# A minibinder against glutathione-dependent dehydroascorbate reductase

The target was glutathione-dependent dehydroascorbate reductase, a plant enzyme that regenerates ascorbate.

Target sequence: MAGAVVLLDVSFSPFGSRVRIALEEKGIKYEYKEENMKDKGTLLLQMNPVHEKIPVLIHNGKPICESLIIVQYIDEVWKDKSPLLPSDPYQRAQALFWADFVDKKIFDSGKMIWMNKGEEQEPGKKELMESLKLLEGELGDKPYFGGEIFGFVDVALLPLYSWFYAYETCGNFSIEAEFPKLVAWAKRCMERESVLNSLPDKDGVCKYCLNGRKRAGIE

Starting 69-residue binder: MKFTDESVEFLERRLALIIKKGPEDRVEAFYNFFTGGLDDEEIEEFLEQVLERTKSEEVKALIREILGR

Computed backbone of the complex, before any changes:
Amino acid sequence: MAGAVVLLDVSFSPFGSRVRIALEEKGIKYEYKEENMKDKGTLLLQMNPVHEKIPVLIHNGKPICESLIIVQYIDEVWKDKSPLLPSDPYQRAQALFWADFVDKKIFDSGKMIWMNKGEEQEPGKKELMESLKLLEGELGDKPYFGGEIFGFVDVALLPLYSWFYAYETCGNFSIEAEFPKLVAWAKRCMERESVLNSLPDKDGVCKYCLNGRKRAGIE
Amino acid sequence: MKFTDESVEFLERRLALIIKKGPEDRVEAFYNFFTGGLDDEEIEEFLEQVLERTKSEEVKALIREILGR
Repeated sequence: MAGAVVLLDVSFSPFGSRVRIALEEKGIKYEYKEENMKDKGTLLLQMNPVHEKIPVLIHNGKPICESLIIVQYIDEVWKDKSPLLPSDPYQRAQALFWADFVDKKIFDSGKMIWMNKGEEQEPGKKELMESLKLLEGELGDKPYFGGEIFGFVDVALLPLYSWFYAYETCGNFSIEAEFPKLVAWAKRCMERESVLNSLPDKDGVCKYCLNGRKRAGIE
Repeated sequence: MKFTDESVEFLERRLALIIKKGPEDRVEAFYNFFTGGLDDEEIEEFLEQVLERTKSEEVKALIREILGR
């Protein structure tokens, strides 16, 4: 019997989306708790006192923190339901490498775009486009980064991909035109029920970014 | 607000999934992941664009339920 599963999260978080997608891929029922990051709840502070950040998965009262660590935990606990990581050690290491690459490159370069204006955006655009070229090369002609299956790297990247429209809008440049294989990949991912039920809408993400820019006085 | 074709298709398919899963409160299920970024008026415009596009009578009925129609 699966234990009690609670997710402390924020609906727009691409890191929270990774966990929601993983739980949905495995068909795991969970209790969702939306956090207010401007006034963090007692439970979040209790369960993740080190970073005080979402997502936090609470499984049988025990907290697991950091989105990709949580996804690995889910994959290990429910290993026979839609495996996300390959069992072969080399293939597993390669999946972990590319997920780490996504984590280190895509979010921060995107932030340099939407949280800045004018020439201050240009380093972020350059880093993002170079990183996406490498990711598209790794995807190649595979339907997913996991090959024939929707896997760990797909879970890591897709929620960040949903922010690209906001980056294009805020930075007044084109991403999708340069990466047709990534576009096709994202459309395939969007047909999955796990993604439909978990991923925030790209127009909503874009509106969130534009509103944040106005509040910060950026434009 | 004009929504991208991709967003309208995504919302239509999410509404169809809610119907398929049959939750206790379908309106609540809709709002669980559509808060923030869009205000109430924008959410209504989003639903109207799906209503005009969808060929599914079940999706139309759910949209009308969400809109209070």

All structures and binding outcomes described here were computed, and none was measured.

The binder's first helix lay along target residues M190 to D203. Binder T4 and S7 hydrogen-bonded to target D203, binder F10 rested against target L196, and binder R14 bonded to the backbone of target L196 and L199. Binder L38, in the loop before the third helix, met target G204 and K207.

## S7R+L17P+E42A

The S7R+L17P+E42A mutant was predicted to lose much of the starting design's affinity. Binder S7 had hydrogen-bonded to target D201 and D203, L17 had lain against target E193 and N197, and E42 had paired with target K207. The mutant could not be placed reliably. Proline may have disrupted the first helix, but its effect was not isolated.

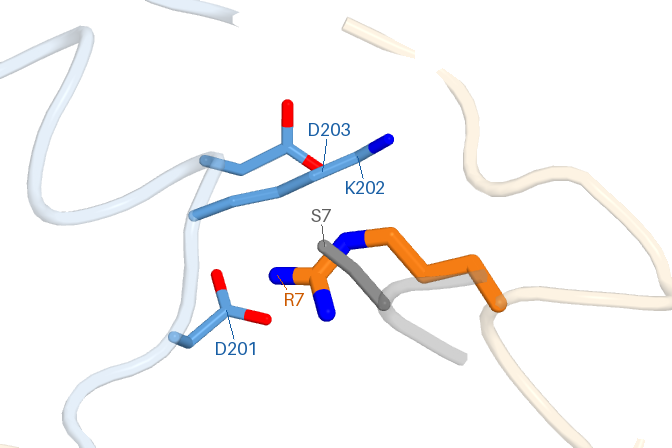
S7R, overlaid on the earlier pose near target D201, K202 and D203, with the old side chain gray, the new one orange and target residues blue. Here and below, any dashes link polar atoms that lie close in one sampled model; the description keeps to bonds found in a majority of the models.

## E6R+F33M+L38M

Modeling suggested that E6R+F33M+L38M greatly loosened binding. Binder E6 had formed a salt bridge with target K202, which arginine might instead repel. The methionines replaced side chains that had met target R20, Y32, G204 and K207. With no dependable pose, the cause remained uncertain.

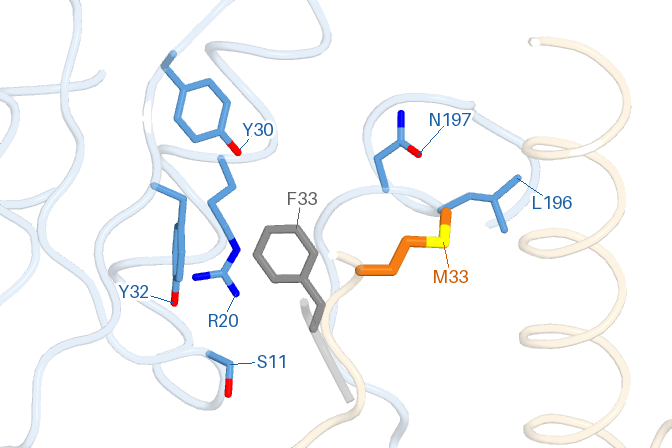
F33M, with target S11, R20, Y30, Y32, L196 and N197.

## S7R+F10N+G37A

Much weaker binding was computed for S7R+F10N+G37A, and its placement was unresolved. Binder G37 had only grazed the target, whereas S7 had supplied hydrogen bonds and F10 had covered target L196, L199 and D201. Crowding a small polar site or removing a hydrophobic ring could each explain the loss.

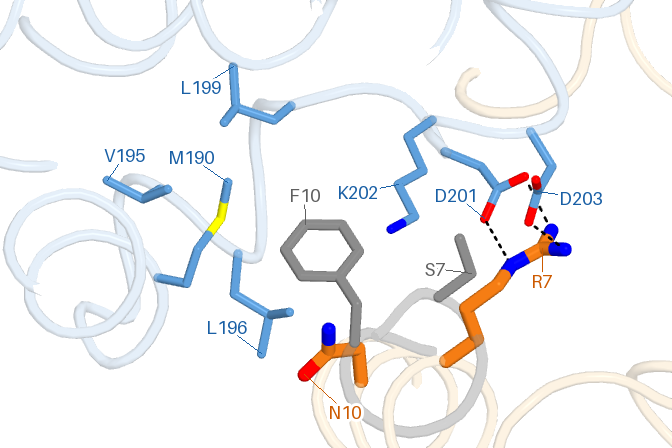
S7R and F10N, with target residues including L196, L199, D201 and D203.

## G37Y

With G37Y, the modeled complex seemed more loosely bound. Tyrosine reached target F12 and Y208, which glycine had hardly touched, but binder S7 lost its hydrogen bond to target D201 and binder L17 left target N197. Accommodating the large ring may have shifted the first helix.

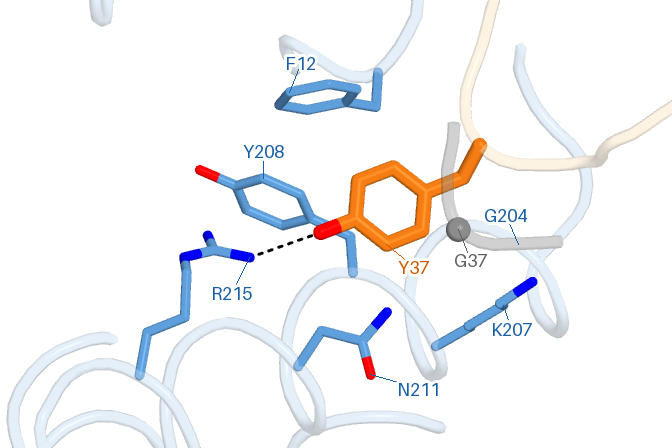
G37Y, with target F12, G204, K207, Y208, N211 and R215.

## T35S

Checked in silico, T35S looked like a wash. Binder T35 had brushed target S11 and F12; serine settled against target G204, while binder F10 lost touch with target L199. The threonine methyl group apparently mattered little, and the starting design remained the running best.

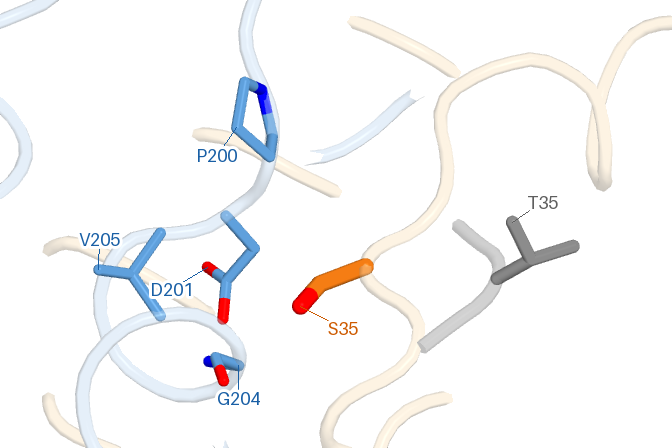
T35S near target P200, D201, G204 and V205, with the old binder overlaid on the new pose.

## T35K+G37L+L38F

The T35K+G37L+L38F mutant was predicted to engage the target more strongly than the running best did, and all three substitutions were carried forward. Positions 35 and 37, previously peripheral, gained backbone hydrogen bonds to target S11 and K207, respectively. Binder L37 also nestled against target F12 and G204, while position 38 kept target G204 and exchanged K207 for D201. The loop probably fitted more closely, although no single substitution could be credited.

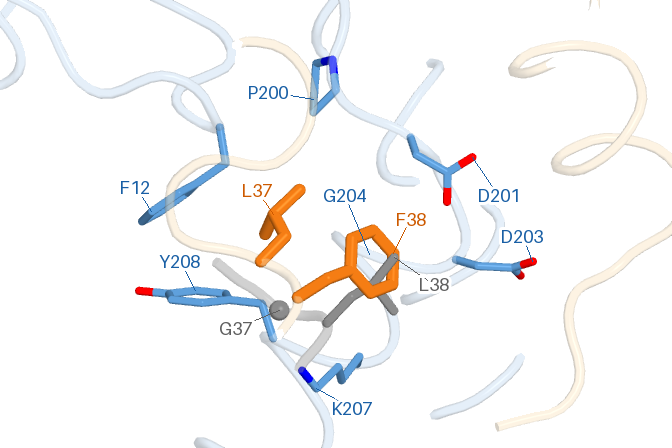
G37L and L38F, with target residues including F12, D201, G204 and K207.

## R14M

The R14M mutant was predicted to lose a great deal of affinity. Binder R14 had leaned on target L196 and hydrogen-bonded to the backbone of L196 and L199; methionine merely skimmed L196. Its side chain cannot donate hydrogen bonds to carbonyl oxygens, which likely explained the loss.

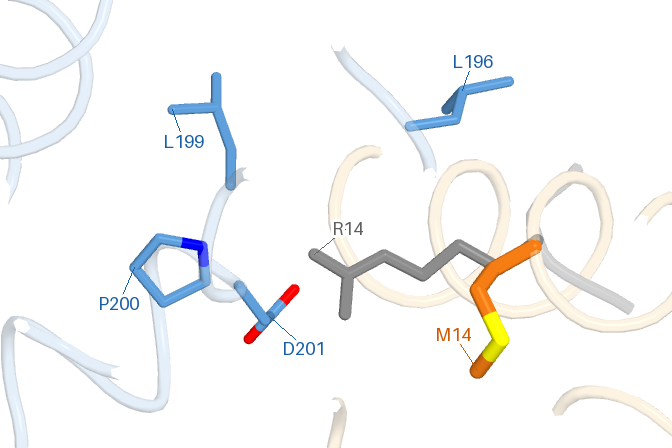
R14M, with target L196, L199, P200 and D201.

## L37R+D39E+E42D

The modeled complex suggested that L37R+D39E+E42D loosened binding. Arginine still met target F12, but lacked leucine's backbone bond to target K207 and brought its positive charge near target R20. Binder K35 also lost its bond to target S11. Position 39 went from marginal contact to none that lasted, while D42 kept the salt bridge to target K207. Repulsion and a rearranged loop were plausible causes, though the shorter acid may have contributed.

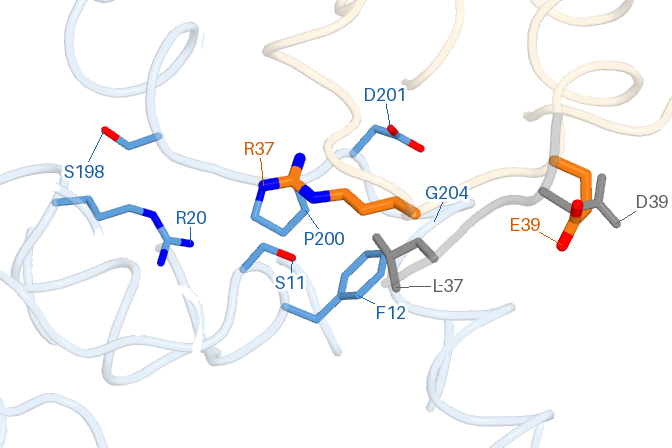
L37R and D39E, with target residues including S11, F12, R20 and P200.

## T4Q+K21Y+L37I

Far weaker binding was computed for T4Q+K21Y+L37I, and no trustworthy pose emerged. Binder T4 had held target D203 through side-chain and backbone hydrogen bonds, K21 had paired with target E193, and L37 had met target F12 and G204. Disturbing either polar interaction could have been costly, but the three effects were not separated.

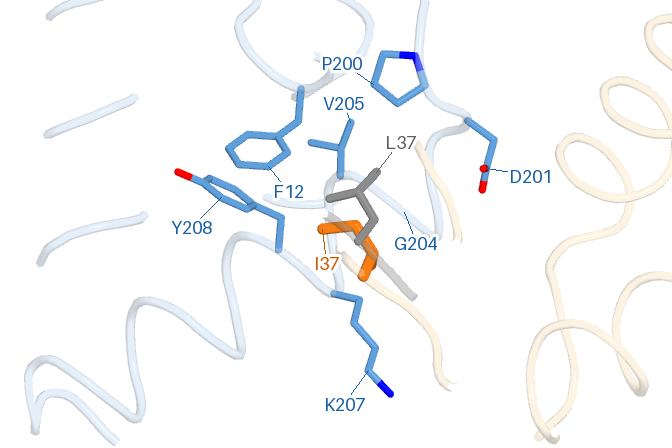
L37I, with target residues including F12, G204, K207 and Y208.

## R13F

With R13F, the modeled complex seemed more tightly bound, and the mutant became the running best. Arginine had hydrogen-bonded to the backbone of target M190 and touched L196. Phenylalanine lay against target E191 and L196, and neighboring binder F10 gained target V195. A broader hydrophobic patch apparently outweighed losing both that hydrogen bond and the salt bridge from binder K20 to target E193.

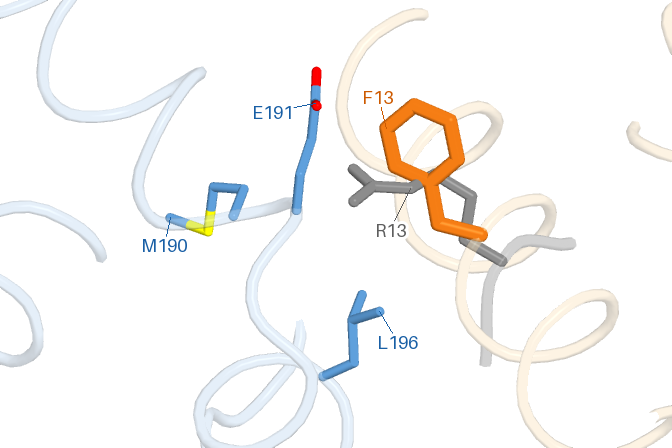
R13F, with target M190, E191 and L196.

## E42D

In silico, E42D alone looked like a downgrade. Both acids formed a salt bridge with target K207, so the contacts did not explain the result. The shorter aspartate may have reached the lysine with poorer geometry.

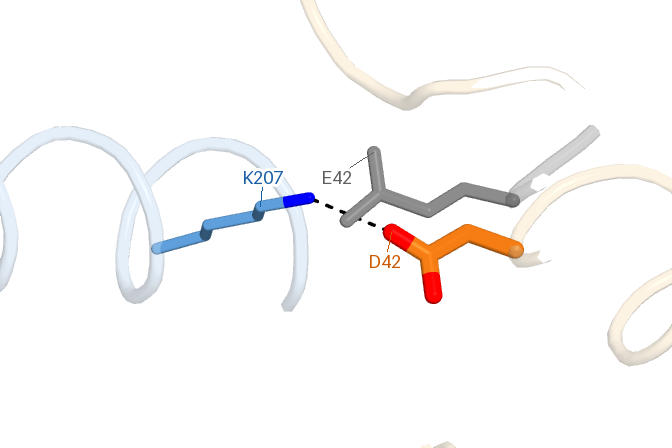
E42D, with target K207.

## F33Q

The F33Q mutant was predicted to engage the target far less strongly than the running best did. Binder F33, in the second helix, had only grazed target L196 and N197, and glutamine made no lasting contact. Elsewhere, binder F13 lost target E191, and binder S7 lost its bond to the backbone of target D203. The ring may therefore have served mainly to support the binder's shape.

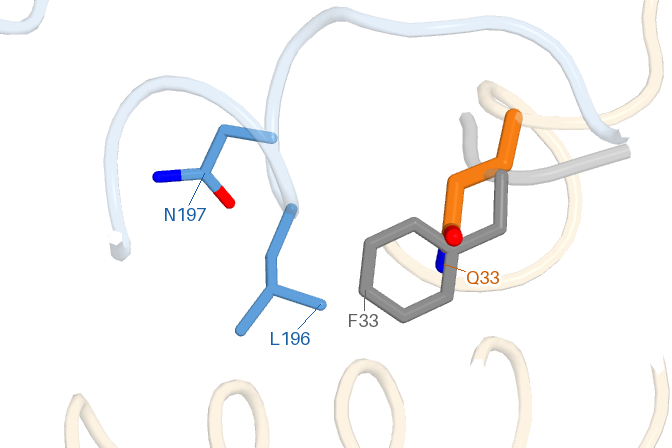
F33Q, with target L196 and N197.

## F3M+G36N+F46I

The F3M+G36N+F46I mutant suffered a large predicted loss of affinity. Methionine preserved the contact of binder F3 with target D203, and position 36, previously free, just reached target E34. Isoleucine lost the contact of binder F46 with target D201. That missing ring, or reduced loop flexibility without glycine, could have contributed; neither was tested alone.

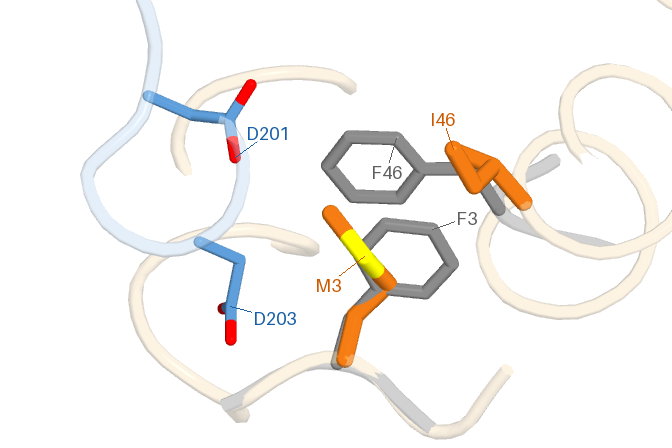
F3M and F46I, with target D201 and D203.

## F38L

The modeled complex suggested that the reversion F38L loosened binding. Phenylalanine had pressed against target D201 and G204, whereas leucine only brushed G204 and K207. Because glycine leaves the target backbone exposed, a broad, flat ring probably suited this surface better.

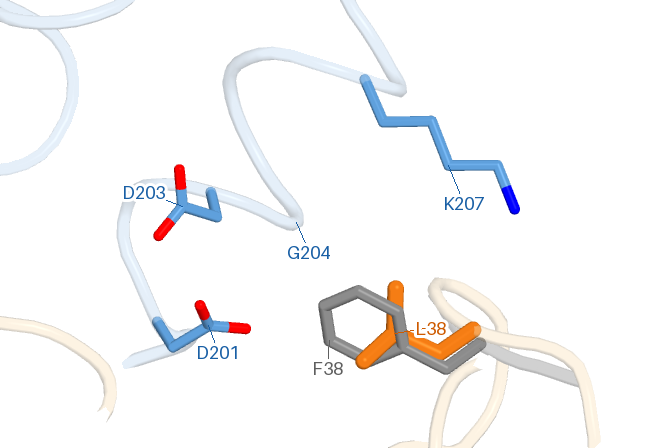
F38L, with target D201, D203, G204 and K207.

## L17V

Essentially unaltered binding was computed for L17V, which was not kept. Binder L17 had touched target E193 and L196, and valine retained only E193. Leucine's extra reach appeared dispensable.

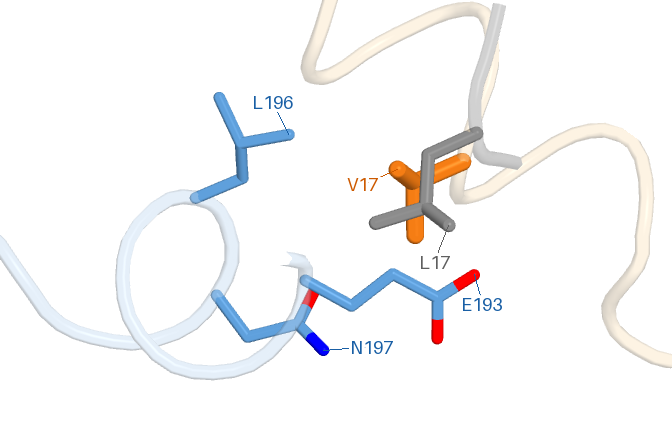
L17V, with target E193, L196 and N197.

## L37I

With L37I alone, the modeled complex seemed far more tightly bound, and the substitution was kept. In the running best, leucine had rested on target G204 and made a backbone hydrogen bond to K207. Isoleucine preserved both and added packing against target F12, K207 and Y208. Branching nearer the backbone probably matched this site better. The earlier loss with T4Q+K21Y+L37I thus likely arose from one or both of its other substitutions, although the background also differed.

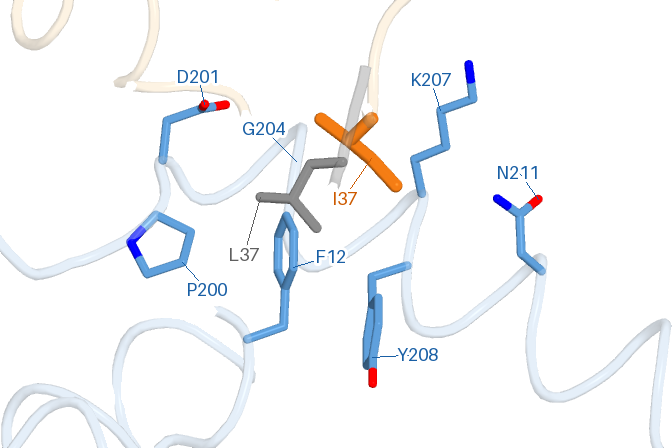
L37I, with target F12, P200, D201, G204, K207, Y208 and N211.

## The final design: R13F+T35K+G37I+L38F

The best design overall carried R13F+T35K+G37I+L38F. It had a confidently modeled interface and was predicted to bind far better than the start.

Final sequence: MKFTDESVEFLEFRLALIIKKGPEDRVEAFYNFFKGIFDDEEIEEFLEQVLERTKSEEVKALIREILGR

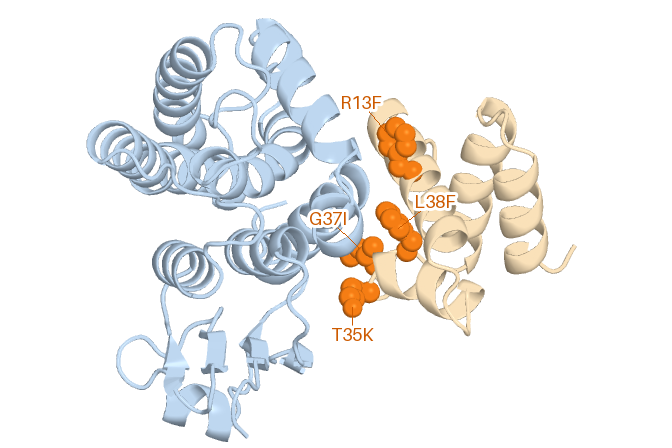
The final complex, with the target pale blue, the binder pale orange and side chains that differ from the start as orange spheres.

## What this target wants from a binder

The predictions favored hydrophobic packing in two regions. On the binder's first helix, aromatic F10 and F13 covered the surface around target L196. In the loop, a β-branched aliphatic residue at 37 fitted against target F12 and Y208, and an aromatic ring at 38 covered target G204.

The favored polar groups were small hydroxyl side chains at binder positions 4 and 7 for target D203, arginine at 14 for the target backbone, and glutamates at 6 and 42 for target K202 and K207. Of these, only positions 14 and 42 were tested singly.

The predictions tolerated valine at binder position 17 and serine at 35, but argued against methionine at 14, glutamine at 33, tyrosine at 37, leucine at 38 and aspartate at 42. Proline in the first helix and arginine at 6, 7 or 37 also looked best avoided, on the weaker evidence of combined substitutions.